The binder covers a surface of helix, strand and loop on its target, a nuclear transport factor 2 family protein from Sphingosinicellaceae. This surface mixes methionines and aromatic rings with polar side chains and exposed backbone. The binder, a 70-residue minibinder, meets it mainly through its second and third helices.

Target sequence: MSAVGAMKRLGLRYARAIDRCDADLLLSIFTADGSVGNTDAADPDFVGHAALRQMVSQVDAMFIKTLHKVHNQLIDHEGGDTAVGETYCTASHVMPGTDGGWQVFDMAIRYQDSYRIDDRVWKFASRKLDVEWVEIRPVLDFDRSVFAKIAPR

Starting binder sequence: MTLEEIKERLQELLDEAVEAKESGETAPSLDEKIERLRKILEFVDENKDTLGNGATTEIRYFIYAFEKNR

Modelled complex:
């Protein structure tokens, strides 16, 4: 697999890890000092594997279900053991509504990513969310029992 | 928003949801709302010293989703 191909898979595995609440998978794709943050903040929100594990727990506490839909991925690798990239994502989060129903909260995200080789494997060194907009929509039909056997945690 | 302000807003949302349930609302989404608010409040309390500012971005959007539609 090419270096660019390997780095693109990290974005797909990030989405899987969050959506499955799979902290071990998330930690496996980040360097030991890896971080997640937001482009409009000076400091990252989560730094290191202990914090990244807590990030998974935070998402699980807030939302019934998530679905990170990965779109455009651009990787800039000029050789060597580092690279940067930009990944577009629509992150959907199902949560209780305000009127007795259910709602989905969507984030339109441009991830700003840096990558580094760690023990001969490409990993995220950092991921920063650049949130373009958010939207909220009603969820008309949601039945967790239909999907219980599909996504055990 | 500071972590303390986040906690205050989450507690206000929880108190409001509990009052709605005590006044007779029975929607399953209300029960889930109470559960999620309790869970994230507990998470914030247990982790406030270890995560620094790491709890703020998505929690702020979570709060916003309830406040925008109040």
């Amino acid at each position: 697999m090419s270096a660019v191909g390997a780095m693109k898979r990290l974005g797909l595995r990030y989405a899987r890890a969050i959506d499955r609440c799979d902290a071990d998978l998330l930690l496996s794709i980040f360097t030991a000092d890896g971080s997640v943050g937001n482009t409009d903040a000076a400091d990252p929100d989560f730094v290191g594997h202990a914090a990244l594990r807590q990030m998974v727990s935070q998402v699980d506490a807030m939302f019934i279900k998530t679905l990170h839909k990965v779109h455009n991925q651009l990787i800039d690798h000029e050789g060597g053991d580092t690279a940067v990239g930009e990944t577009y994502c629509t992150a959907s989060h199902v949560m209780p509504g305000t009127d007795g129903g259910w709602q989905v909260f969507d984030m339109a995200i441009r991830y700003q990513d840096s990558y580094r080789i760690d023990d001969r494997v490409w990993k995220f060194a950092s991921r920063k969310l650049d949130v373009e907009w958010v939207e909220i929509r009603p969820v008309l039909d949601f039945d967790r029992s239909v999907f219980a056997k599909i996504a055990p945690r | 928003m500071t972590l303390e302000e986040i906690k205050e807003r989450l507690q206000e949302l929880l108190d409001e949801a509990v009052e709605a349930k005590e006044s007779g609302e029975t929607a399953p989404s209300l029960d889930e709302k109470i559960e999620r608010l309790r869970k994230i409040l507990e998470f914030v309390d247990e982790n406030k010293d270890t995560l620094g500012n790491g709890a703020t971005t998505e929690i702020r959007y979570f709060i916003y989703a309830f406040e925008k539609n109040r």

All structures and outcomes here are computed predictions, and none comes from an experiment. Each variant mutates the binder, beginning from the best design so far.

## Variant 1: positions 32 and 66

If the binder is given glutamate 32 to alanine and phenylalanine 66 to leucine, it is expected to bind the target about as before. In helix 2, Ala32 still touches target Trp102 but no longer reaches Ile64 or Pro96. In helix 3, Leu66 rests on target Met95 as the ring did. Neither mutation is kept.

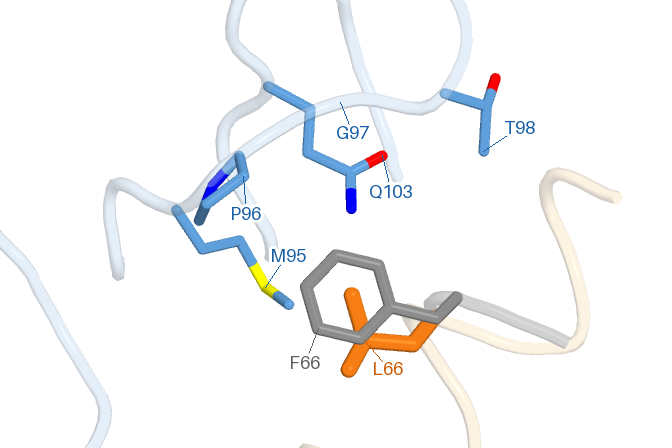
Phenylalanine 66 to leucine near target Met95 and Pro96, with the old side chain gray, the new one orange and target residues blue. Throughout, dashed lines are the polar contacts of just the one model drawn; the discussion ignores those that don't recur across predictions.

## Variant 2: positions 36 and 55

Arginine 36 to methionine with alanine 55 to histidine greatly weakens predicted affinity. Arg36, in helix 2, hydrogen-bonds to the backbone of target Asp60 and lies against Ile64, while loop residue Ala55 grazes target Phe46 and Gln58. The variant cannot be placed reliably, so a lost hydrogen bond and a crowded loop are only possible explanations. Both mutations are dropped.

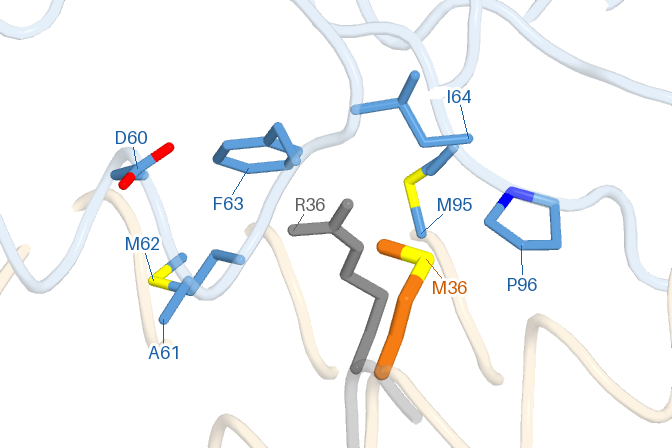
Arginine 36 to methionine, with target Asp60 through Ile64.

## Variant 3: positions 33 and 61

If lysine 33 to tyrosine and tyrosine 61 to phenylalanine are introduced, binding is predicted to be poorer. Tyr33 keeps the contact with target Pro96 and adds Thr98, and Phe61 retains target Phe105, Met107, Val131 and Val134. Binder Ala65 leaves target Met95, but binder Arg60 gains a salt bridge to target Asp40. The contacts do not readily explain the decline, and the pair is discarded.

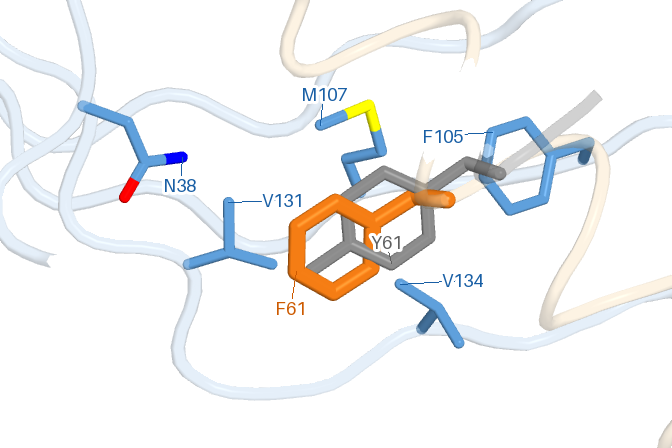
Tyrosine 61 to phenylalanine, with target Asn38, Phe105 and Met107.

## Variant 4: positions 32 and 40

With glutamate 32 to tyrosine and isoleucine 40 to threonine in place, the binder is predicted to roughly match the best design so far. Tyr32 holds target Ile64 and Trp102 but loses Pro96, and the smaller Thr40 still meets target Met62. Both helix 2 positions seem to allow some variation. The starting design stays.

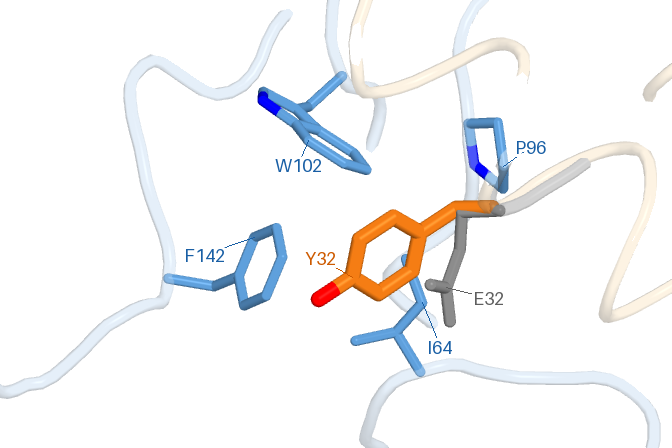
Glutamate 32 to tyrosine, with target Ile64, Pro96 and Trp102.

## Variant 5: positions 32 and 54

Assuming the binder acquires glutamate 32 to alanine and glycine 54 to serine, the complex is expected to be less stable. Beforehand, Glu32 lies against target Ile64, Pro96 and Trp102, and Gly54 skims target Asp45; afterwards, no dependable arrangement emerges. Since Ala32 is tolerated in variant 1, the loop may need glycine's flexibility, though the serine is not tested alone. Neither is kept.

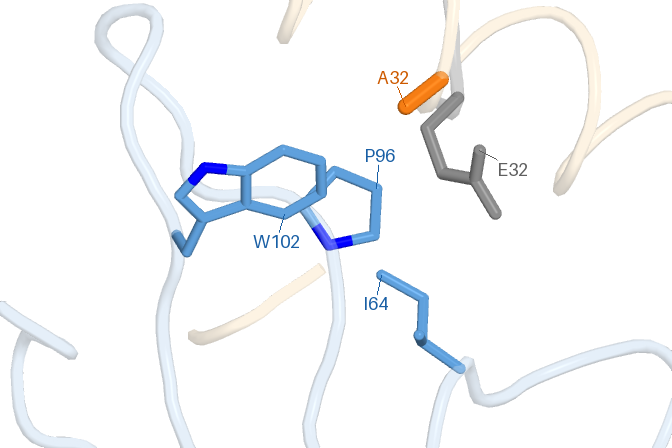
Glutamate 32 to alanine near target Ile64, Pro96 and Trp102, with the variant overlaid on the earlier design's pose.

## Variant 6: position 57

Once threonine 57 is changed to methionine, the binder is predicted to grip about as tightly as the best design so far. This helix 3 position gives up a hydrogen bond to target Asp45 and instead leans on target Asn38, apparently an even trade. Threonine stays.

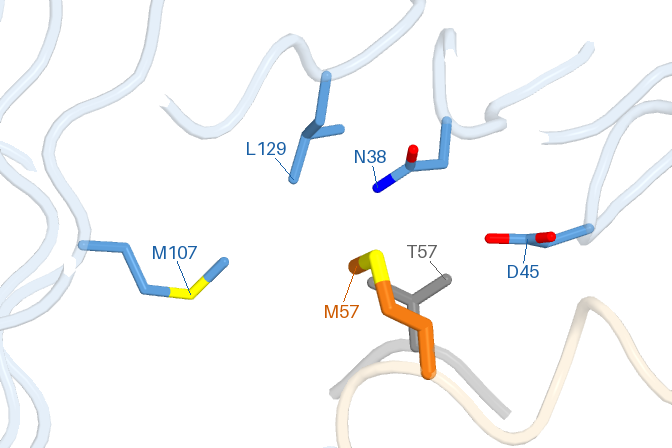
Threonine 57 to methionine, with target Asn38 and Asp45.

## Variant 7: positions 29 and 51

Given serine 29 to threonine and leucine 51 to isoleucine, the binder is predicted to bind worse. Thr29 preserves the hydrogen bonds to the backbone of target Gly100 and Gly101. Position 51 stays marginal, moving from target Asp45 and Gln54 to Gln58. The contacts reveal little, but both new residues branch close to the backbone, which may suit helix 2 poorly. Both are dropped.

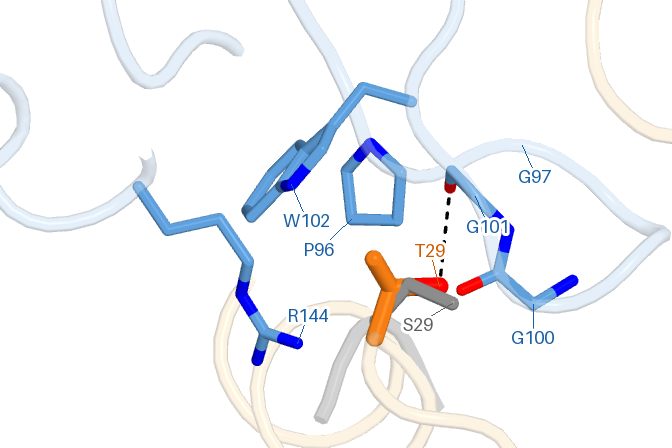
Serine 29 to threonine, with target Gly100, Gly101 and Trp102.

## Variant 8: positions 43 and 55

Phenylalanine 43 to asparagine with alanine 55 to glycine improves predicted affinity. In helix 2, Phe43 lies on a polar patch of target Gln54, Ser57 and Gln58, whereas Asn43 hydrogen-bonds to that serine. Where Ala55 made only glancing contact, the Gly55 backbone bonds to target Gln58. Binder Ser29 also gains a backbone bond with target Gly100. A better polar match and a more pliable loop may both contribute, and both mutations carry forward.

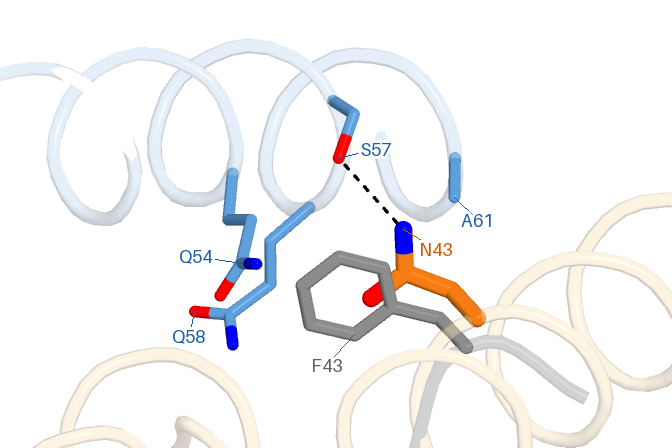
Phenylalanine 43 to asparagine, with target Gln54, Ser57 and Gln58.

## Variant 9: positions 57 and 69

If threonine 57 to methionine and asparagine 69 to serine are introduced, binding is expected to be better. Met57 spreads over target Gly37, Asn38, Asp45 and Leu129, and its backbone bonds to that aspartate. Asn69 hydrogen-bonds to target Thr98; Ser69 does so through its backbone, while also bonding to target Gln103 and touching Ile136. Methionine alone is neutral in variant 6, so the gain could reflect the serine, the altered loop nearby, or a combination. Both carry forward.

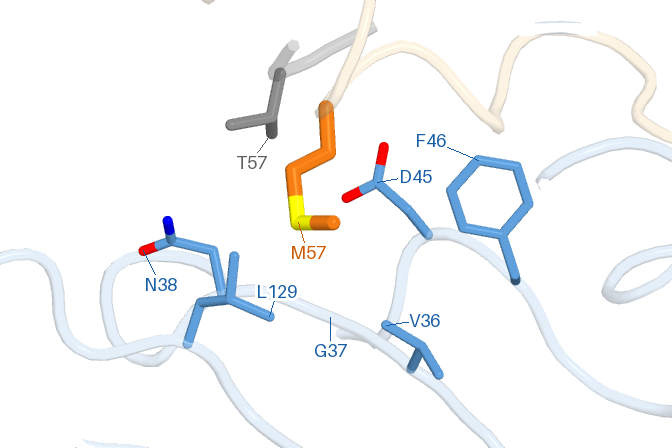
Threonine 57 to methionine, with target Gly37, Asn38, Asp45 and Leu129.

## Variant 10: positions 55 and 61

With glycine 55 to threonine and tyrosine 61 to aspartate in place, the binder is predicted to fall far short of the best design so far. The Gly55 backbone bonds to target Asp45 and Gln58, while Tyr61 bonds to target Asn38 and covers Phe105 and Met107. The variant's placement is uncertain. Threonine may strain the loop, and aspartate would put a charge against a nonpolar patch. Neither is kept.

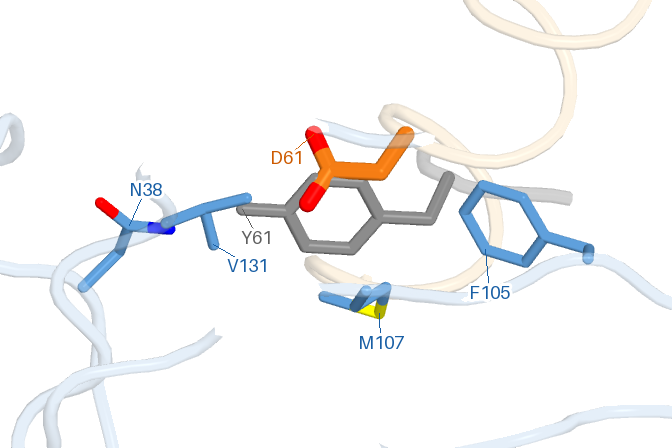
Tyrosine 61 to aspartate, with target Asn38, Phe105 and Met107.

## Variant 11: positions 40 and 51

Assuming the binder acquires isoleucine 40 to methionine and leucine 51 to histidine, the modelled complex is far less stable. Met40 keeps target Met62 and trades Gln58 for Ala61. Leu51 by now nestles against target Phe46, Ala51 and Gln54, whereas His51 only brushes target Asp45 and Phe46. Lost nonpolar packing plausibly outweighs the hydrogen bonds gained elsewhere. The pair is discarded.

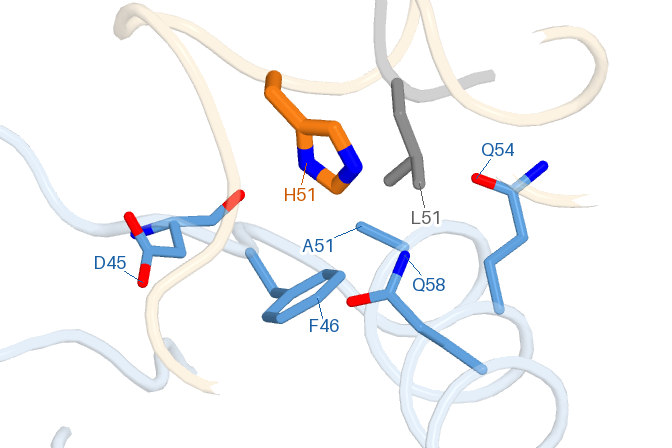
Leucine 51 to histidine, with target Phe46, Ala51 and Gln54.

## Variant 12: positions 57 and 62

Once methionine 57 to serine and phenylalanine 62 to alanine are made, the binder is expected to grip far more loosely than the best design so far. Ser57 hydrogen-bonds to target Asn38 and Asp45 but loses Gly37 and Leu129. Ala62 touches target Met62 and Phe63 but falls short of Met95. The new polar contacts apparently cannot replace the nonpolar bulk removed from helix 3. Both mutations are dropped.

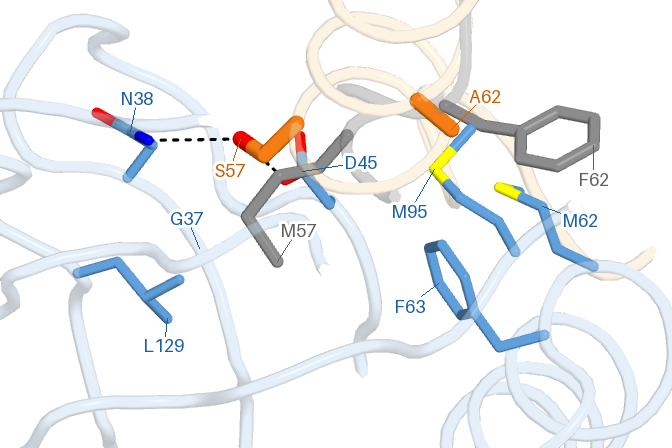
Methionine 57 to serine and phenylalanine 62 to alanine, with target Asn38, Asp45, Met62, Phe63 and Met95.

## Variant 13: positions 27 and 36

If the binder is given alanine 27 to lysine and arginine 36 to methionine, it is predicted to bind much worse. Loop residue Ala27 rests on target Gly100, but Lys27 finds no lasting partner. Arg36 bonds to the backbone of target Asp60, Ala61 and Phe63, which a methionine side chain cannot do. The binder sits differently, with Met36 against target Met95 and Ile136. Together with variant 2, this suggests that arginine anchors the binder, though neither variant isolates it. The pair is discarded.

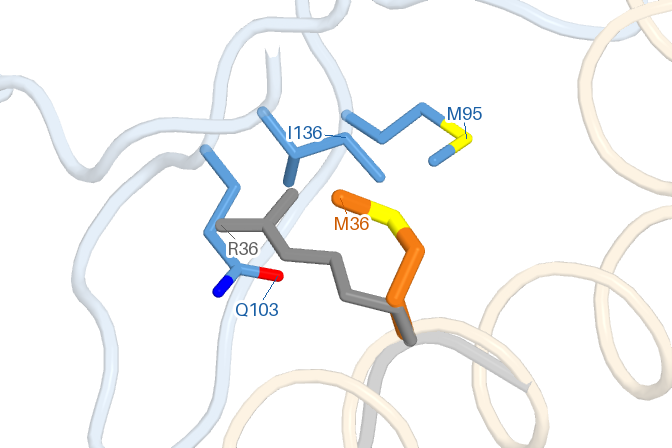
Arginine 36 to methionine near target Met95, Gln103 and Ile136, with the old binder overlaid on the new pose.

## Variant 14: position 66

Phenylalanine 66 to leucine improves predicted affinity. Leu66 keeps target Met95 and releases Pro96, while binder Glu58 gains contact with target Phe46. The smaller side chain may let helix 3 settle more closely. Any such benefit seems to depend on context, since variant 1, which pairs it with Ala32 in the starting design, shows no gain. Leucine carries forward.

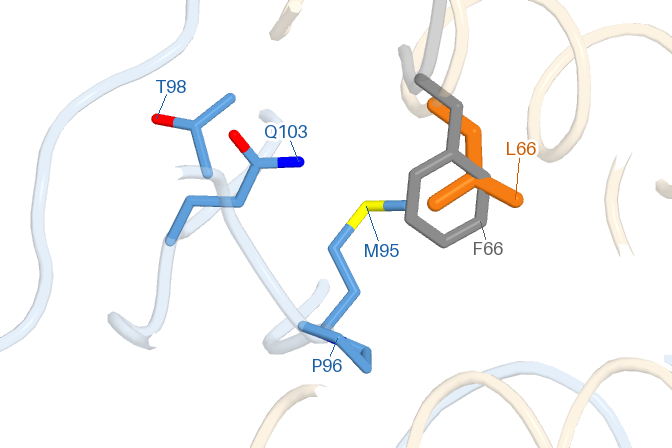
Phenylalanine 66 to leucine, with target Met95 and Pro96.

## Variant 15: positions 32 and 58

If glutamate 32 to alanine and glutamate 58 to phenylalanine are introduced, binding is expected to be comparable. Ala32 again retains only target Trp102. In helix 3, Phe58 keeps target Phe46 and exchanges Val59 for Met55 and Leu129, but binder Met57 loses target Phe46 and Leu129. The ring may simply take over its neighbour's surface. Neither mutation is kept.

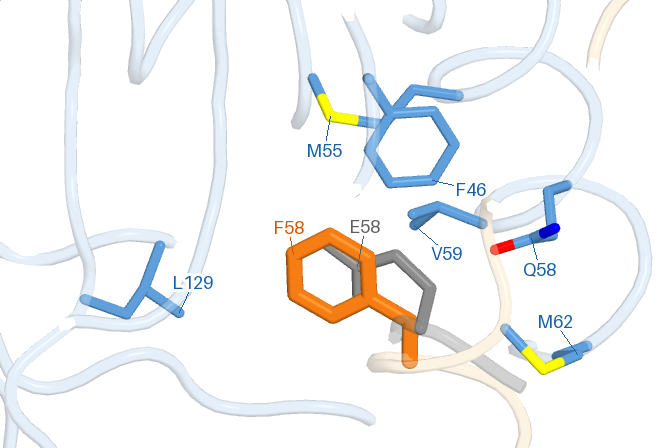
Glutamate 58 to phenylalanine, with target Phe46, Met55 and Leu129.

## Variant 16: position 33

With lysine 33 to leucine in place, the binder is predicted to be about level with the best design so far. Either side chain lies against target Pro96, suggesting that this contact uses lysine's carbon chain and has little need of its charge. Lysine stays.

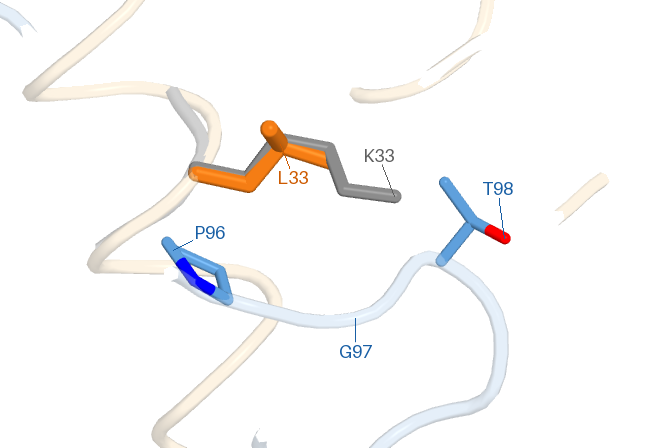
Lysine 33 to leucine, with target Pro96, Gly97 and Thr98.

## What the predictions favor

The best design overall is variant 14, which combines phenylalanine 43 to asparagine, alanine 55 to glycine, threonine 57 to methionine, phenylalanine 66 to leucine and asparagine 69 to serine. It is predicted to bind far better than the starting design, and its interface is modelled with confidence.

Final binder sequence: MTLEEIKERLQELLDEAVEAKESGETAPSLDEKIERLRKILENVDENKDTLGNGGTMEIRYFIYALEKSR

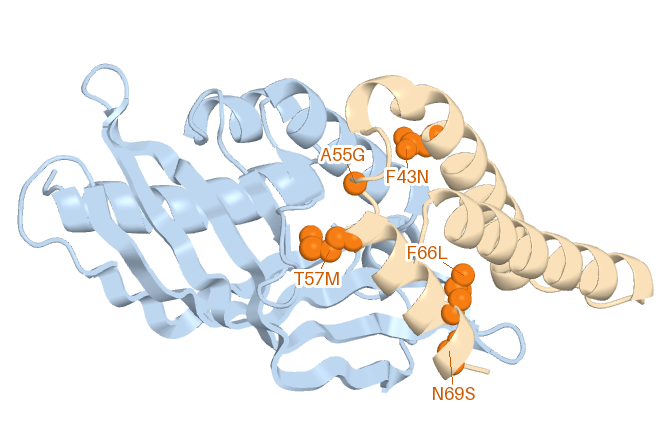
The whole final complex, with the target pale blue, the binder pale orange and the side chains that differ from the start as orange spheres.

Along binder helix 2, the predictions favor hydrogen bonding: Ser29 to the target backbone at Gly100 and Gly101, Arg36 to the backbone around target Asp60, and Asn43 to target Ser57. Nonpolar Ile40 and Leu51 cover target Met62 and Phe46, respectively. In the following loop, glycines are preferred at 54 and 55, where the backbone approaches target Asp45 and Gln58.

Along helix 3, they favor nonpolar and aromatic side chains: Met57 toward target Leu129, Tyr61 on target Phe105 and Met107, Phe62 on target Met62, Phe63 and Met95, and the more compact Leu66 on target Met95. A small polar Ser69 meets target Gln103.

Binder positions 32, 33 and 58 tolerate the substitutions tried in the neutral variants without predicted gain. The cautions all come from paired mutations, so individual blame is uncertain. The predictions argue against replacing Arg36, enlarging the loop glycines, putting histidine or isoleucine at 51, placing a negative charge at 61, or shrinking 57 and 62 together.